Client: The target is the alkylated DNA repair dioxygenase AlkB: MTERFVSRHDEPLTSNDLEICQRALDGILARLKVGKDTEEAQRAAAIIIELYRQGVHQDKQLVELAAVARGVGNPD

The starting antibody Fv, numbered sequentially along each chain, is: VH: QVHLVQSGAEVKKPGASVKVSCKASGYTFTDHIMHWVRQAPGQRLEWMGWILPILGLTRYSQKFQDRVTITRDTSASTAYMELSSLRSEDTAVYYCALTIVSSTGSRLEIWGQGTMVTVSS VL: DIVMTQSPDSLAVSLGERATINCKSSQNLYYSNRGKNALAWYQQKPGQPPKLLFYWASTRASGVPDRFSGSGSGTDFTLTISSLQAEDVAVYYCHQSNQNPETFGGGTKVEIK

Consultant: All structures and binding effects discussed here are computed rather than measured.

Client: Rate heavy-chain R59W as positive, negative or null for affinity.

Consultant: Positive, by prediction. In CDR-H2, the arginine sits near the target's R53, another positive charge. Tryptophan instead rests against target P12, and heavy-chain L55 gains contact with target A46. Trading repulsion for nonpolar packing probably explains the gain. This mutant becomes the current lead.

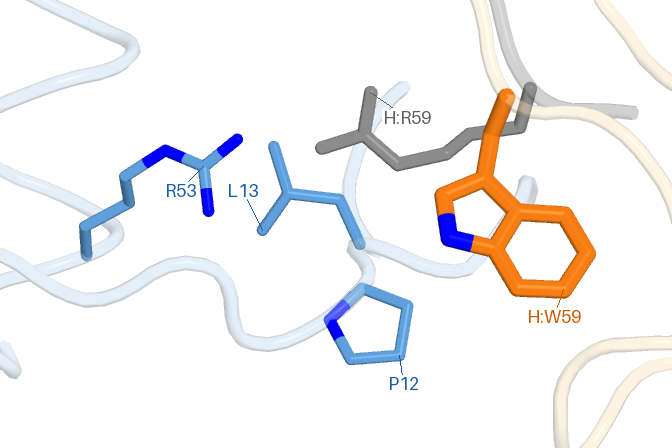
Heavy-chain R59W, with the old side chain gray, the new one orange, and target P12, L13 and R53 blue. Dashes in these pictures mark polar contacts in a single prediction; the description keeps to bonds found in a majority of the models.

Client: Is light-chain Y31H enhancing, neutral or detrimental?

Consultant: Detrimental to predicted affinity. This CDR-L1 tyrosine lies against target N16 and I20, hydrogen-bonding to the backbone of N16 and D17 and to the D17 and Y52 side chains. Histidine keeps the N16 packing and a bond to D17, but seems too short for the rest.

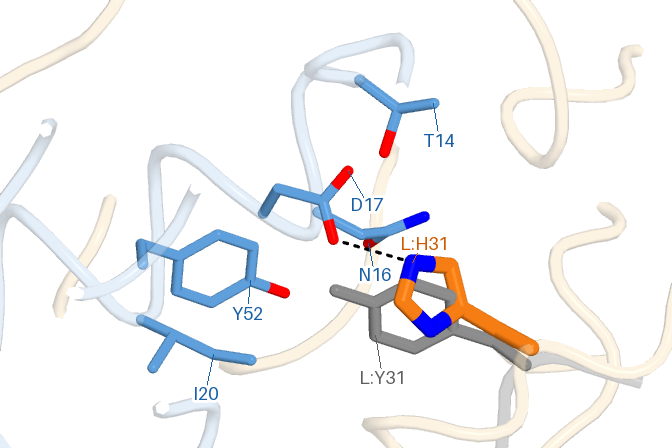
Light-chain Y31H with target N16, D17, I20 and Y52.

Client: So if I introduce light-chain Y31V, does binding go down?

Consultant: Yes, predicted binding drops sharply, and no reliable binding geometry emerges. Valine has neither the ring nor the hydroxyl, so it presumably cannot sustain the tyrosine's network.

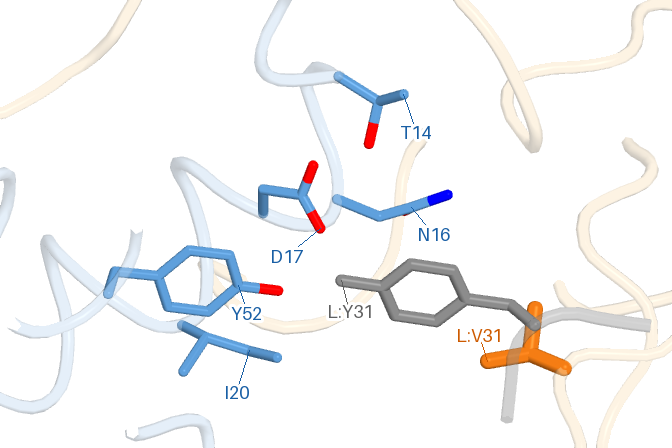
Light-chain Y31V superimposed on the earlier pose, near target N16, D17, I20 and Y52.

Client: Heavy-chain D31G + heavy-chain I54L + light-chain Y31D would impair recognition. True?

Consultant: True, severely, in the prediction, which cannot place the antibody with confidence. Glycine removes the charge that pairs with target K36, leucine reshapes the side chain facing target A41, Q42 and A45, and aspartate replaces the tyrosine beside acidic target D17. The tyrosine's loss could suffice, but the effects are not separated.

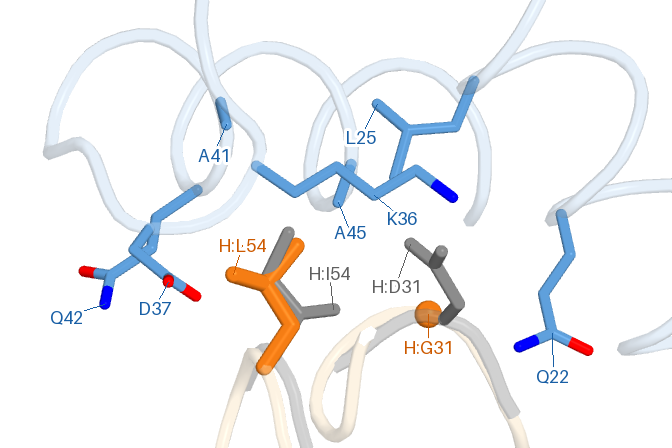
Heavy-chain D31G + I54L with target K36, A41, Q42 and A45.

Client: What verdict would you give light-chain E102T?

Consultant: Very unfavourable; modelled binding falls steeply. The CDR-L3 glutamate hydrogen-bonds to target S15. Threonine is shorter and uncharged, so it may not reach, and the mutant has no dependable docking position.

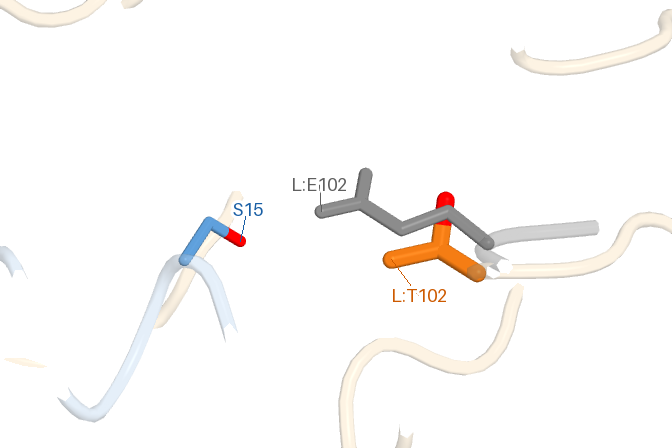
Light-chain E102T with target S15.

Client: Could heavy-chain L55Y + heavy-chain G105L + light-chain N33D boost binding?

Consultant: No, it is expected to reduce binding, and the antibody sits differently. Heavy-chain 55 leaves target Q42, A45 and A46 for I47, E50 and P75, while heavy-chain L105 meets target G55. Light-chain 33 loses its hydrogen bonds to target Y52 and H57. Added bulk may force the shift, though no single mutation can be blamed.

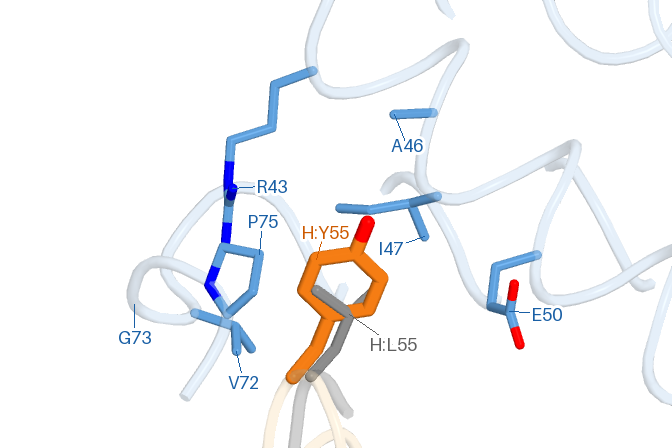
Heavy-chain L55Y, with the old binder superimposed on the new pose, near target A46, I47, E50 and P75.

Client: How would you rate light-chain N100S: positive, negative or null?

Consultant: Strongly negative, as computed. This CDR-L3 asparagine hydrogen-bonds to the target's L13 backbone and leans on T14. Serine is also polar but perhaps too short, and the antibody's placement becomes uncertain.

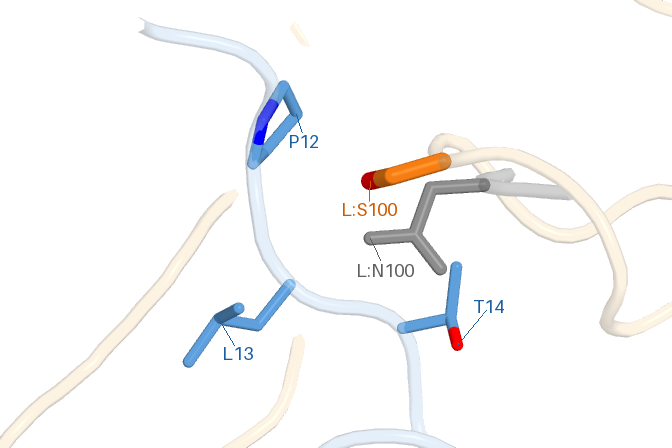
Light-chain N100S with target P12, L13 and T14.

Client: Classify heavy-chain S102R: enhancing, neutral or detrimental?

Consultant: Enhancing, according to the prediction. The CDR-H3 serine only grazes target R23. Arginine extends along the target helix at Q22, R23 and D26 and forms a salt bridge with D26, so both length and charge probably help. The mutation joins heavy-chain R59W in the current lead.

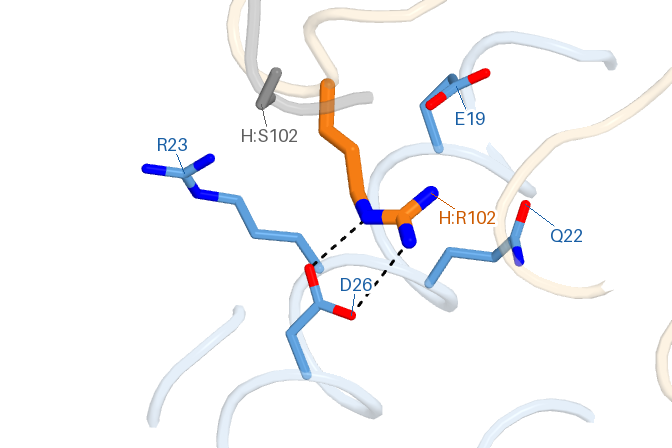
Heavy-chain S102R with target E19, Q22, R23 and D26.

Client: If I introduce heavy-chain W50L + heavy-chain L55Y + light-chain N33K, does binding go down?

Consultant: Yes, a large drop is predicted, with no convincing complex. Heavy-chain W50 covers target L13 and L18, heavy-chain L55 fits against the helix around target A45, and light-chain N33 bonds to target Y52 and H57. All change together, so the cause is unclear, although L55Y now appears in two weaker mutants.

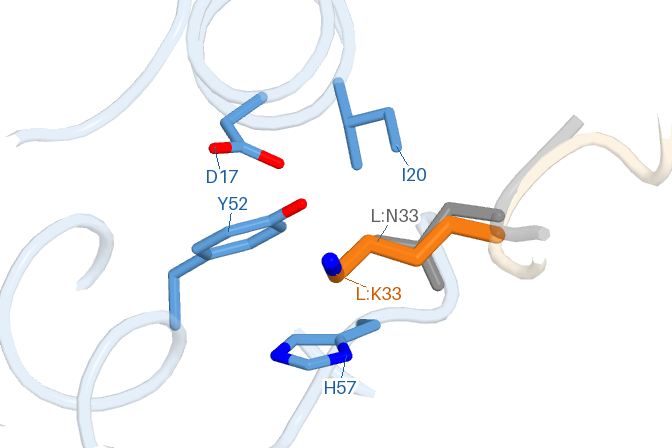
Light-chain N33K with target D17, I20, Y52 and H57.

Client: Heavy-chain I54Q would impair recognition. True?

Consultant: True; modelled recognition is greatly impaired. The CDR-H2 isoleucine nestles against target A41, Q42 and A45, whereas glutamine merely brushes K36. Neighbouring heavy-chain L55 also loses target A46. This alanine-rich helix face apparently needs a nonpolar partner.

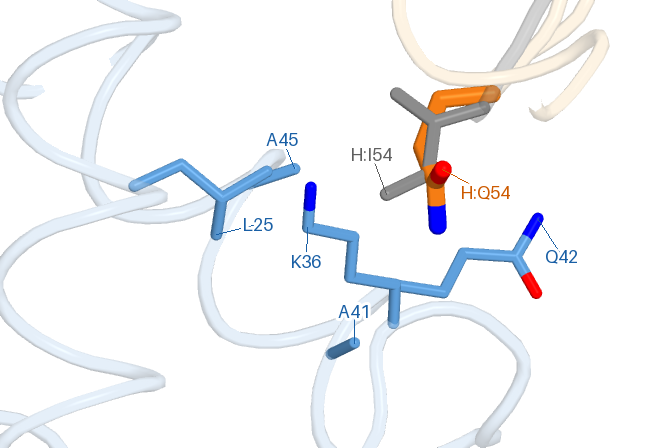
Heavy-chain I54Q with target K36, A41, Q42 and A45.

Client: What is your verdict on light-chain E102P?

Consultant: Unfavourable, with much weaker binding expected. Proline cannot make the hydrogen bond to target S15, finds no lasting replacement contact and may distort the loop. Heavy-chain contacts with target E19 and D37 disappear too.

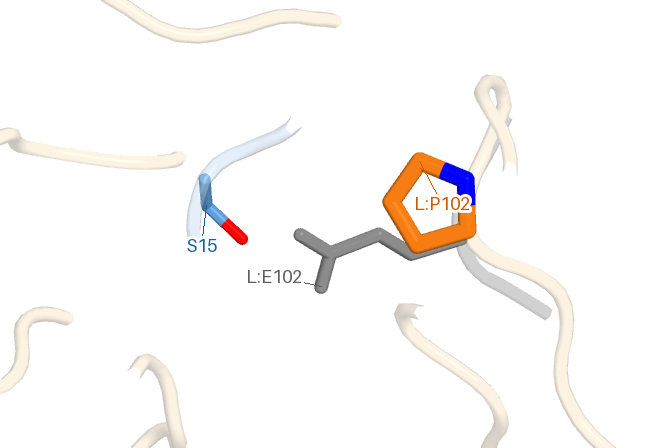
Light-chain E102P with target S15.

Client: Could heavy-chain G105V strengthen binding?

Consultant: No, it greatly reduces predicted binding. This CDR-H3 glycine just skims target N16 and E19, and with valine no trustworthy pose remains. Such light contacts do not explain the loss; the loop may need glycine's small size or backbone freedom.

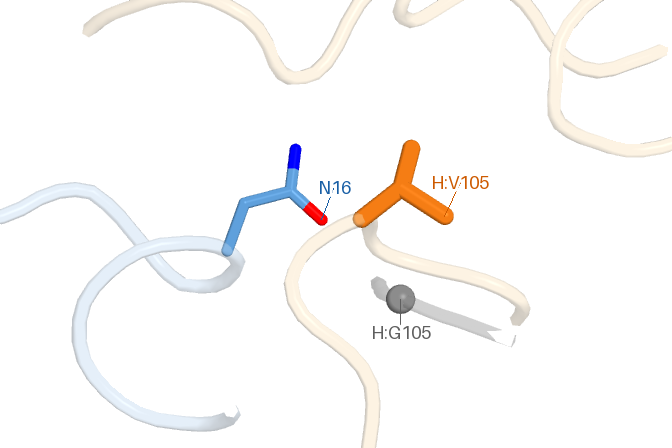
Heavy-chain G105V superimposed on the earlier pose, near target N16.

Client: Rate light-chain W56Y as positive, negative or null.

Consultant: Negative for computed affinity. Either ring at this CDR-L2 position makes only glancing contact with target N16, so the contacts leave the decline unexplained.

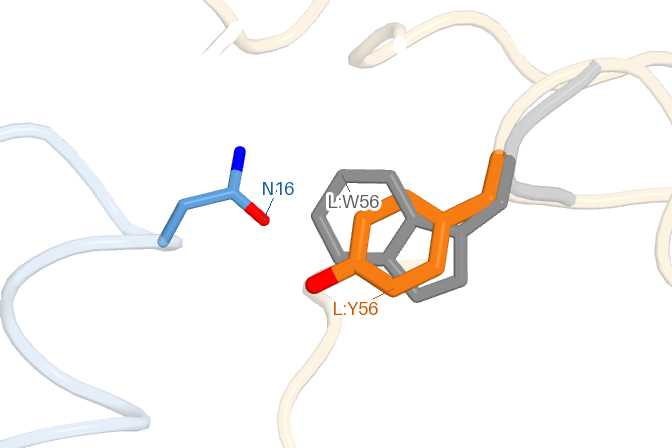
Light-chain W56Y with target N16.

Client: How would you classify heavy-chain I54T + S103A + S106K?

Consultant: Highly detrimental, as modelled. Threonine gives up the isoleucine's close fit on target A41, Q42 and A45, and lysine loses the CDR-H3 serine's hydrogen bonds to target S15 and N16. The alanine's backbone bonds to target R23, and heavy-chain R107 pairs with target E19, but these gains apparently cannot compensate. Either loss could dominate.

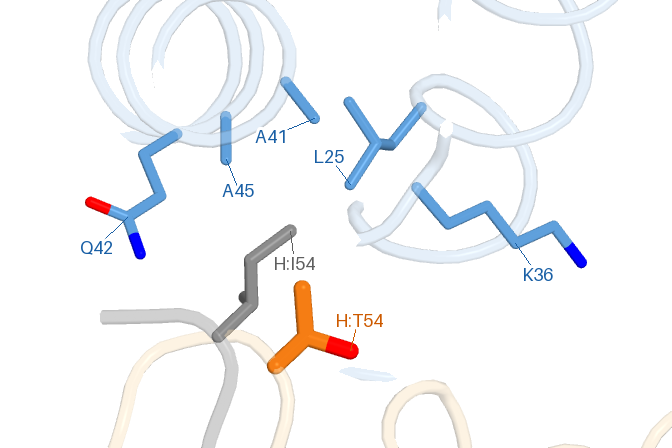
Heavy-chain I54T with target K36, A41, Q42 and A45.

Client: So with light-chain E102H, does binding go down?

Consultant: Yes, it is predicted to fall a long way, leaving the binding mode unresolved. Histidine can form hydrogen bonds, yet fares poorly, like threonine and proline. That suggests target S15 is best served by glutamate's reach and carboxylate.

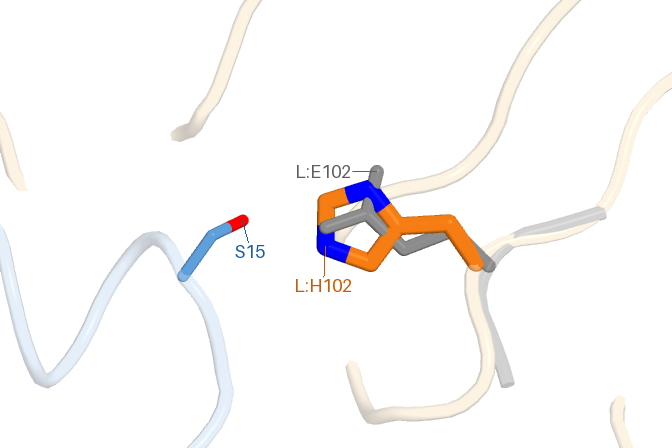
Light-chain E102H superimposed on the earlier pose, near target S15.

Client: Light-chain N33R would impair recognition. True?

Consultant: Not true; predicted recognition improves. Arginine keeps this CDR-L1 position's hydrogen bonds to target Y52 and H57, while adding a salt bridge with D17 and packing against I20. The benefit likely comes from matching a charge without sacrificing existing bonds. The current lead takes on this mutation.

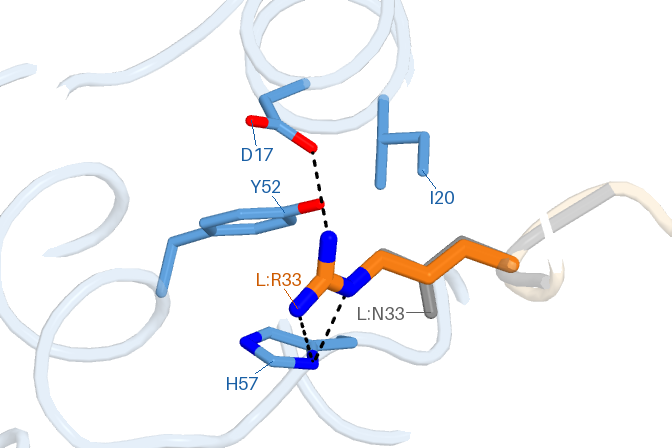
Light-chain N33R with target D17, I20, Y52 and H57.

Client: What verdict would you give heavy-chain W50V + I100V + R107T?

Consultant: Favourable; computed binding goes up. Valine at heavy-chain 50 surrenders most of the tryptophan's contact with target L13 and L18, but heavy-chain W59 now reaches L13 and heavy-chain I33 meets target S15. Removing bulk may let these neighbours settle closer. Heavy-chain 100 and 107, in CDR-H3, make no persistent target contact before or after, but could act indirectly, so the credit belongs to the set. All three are kept.

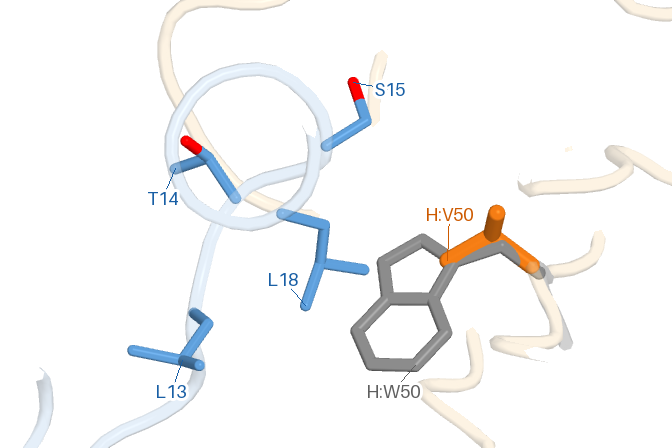
Heavy-chain W50V with target L13, S15 and L18.

Client: Which design is best overall?

Consultant: The one carrying heavy-chain W50V + R59W + I100V + S102R + R107T and light-chain N33R. It has a confidently modelled interface and is predicted to bind far better than the starting antibody.

Its sequence is: VH: QVHLVQSGAEVKKPGASVKVSCKASGYTFTDHIMHWVRQAPGQRLEWMGVILPILGLTWYSQKFQDRVTITRDTSASTAYMELSSLRSEDTAVYYCALTVVRSTGSTLEIWGQGTMVTVSS VL: DIVMTQSPDSLAVSLGERATINCKSSQNLYYSRRGKNALAWYQQKPGQPPKLLFYWASTRASGVPDRFSGSGSGTDFTLTISSLQAEDVAVYYCHQSNQNPETFGGGTKVEIK

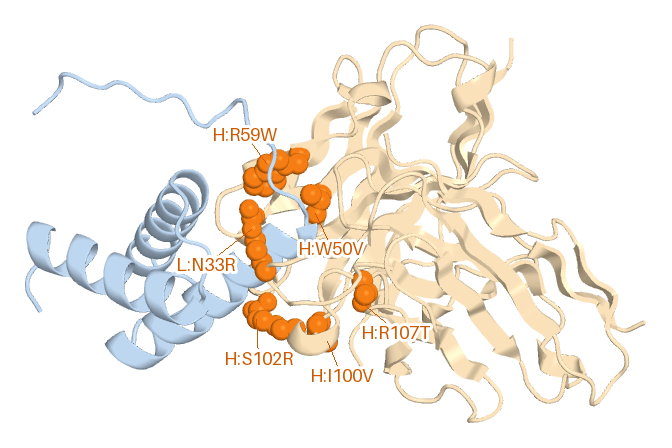
The whole final complex, with the target pale blue, the binder pale orange and side chains that differ from the start as orange spheres.

Client: What does this target want from a binder?

Consultant: The predictions favour precise hydrogen bonding around target S15, N16 and D17, supplied by light-chain Y31, S97 and E102 and heavy-chain S106. They favour nonpolar CDR-H2 side chains, with heavy-chain I54 and L55 on the target helix from A41 to A46, and heavy-chain W59 on target P12, L13 and L18. They also reward arginines that reach acidic residues: heavy-chain R102 for target E19 and D26, and light-chain R33 for target D17.

They argue against replacing light-chain Y31 or E102, shortening light-chain N100, swapping light-chain W56 for tyrosine, making heavy-chain 54 polar or enlarging heavy-chain G105. A positive charge beside target R53 also looks best avoided, as does tyrosine at heavy-chain 55, though the evidence against that tyrosine comes only from combined mutations.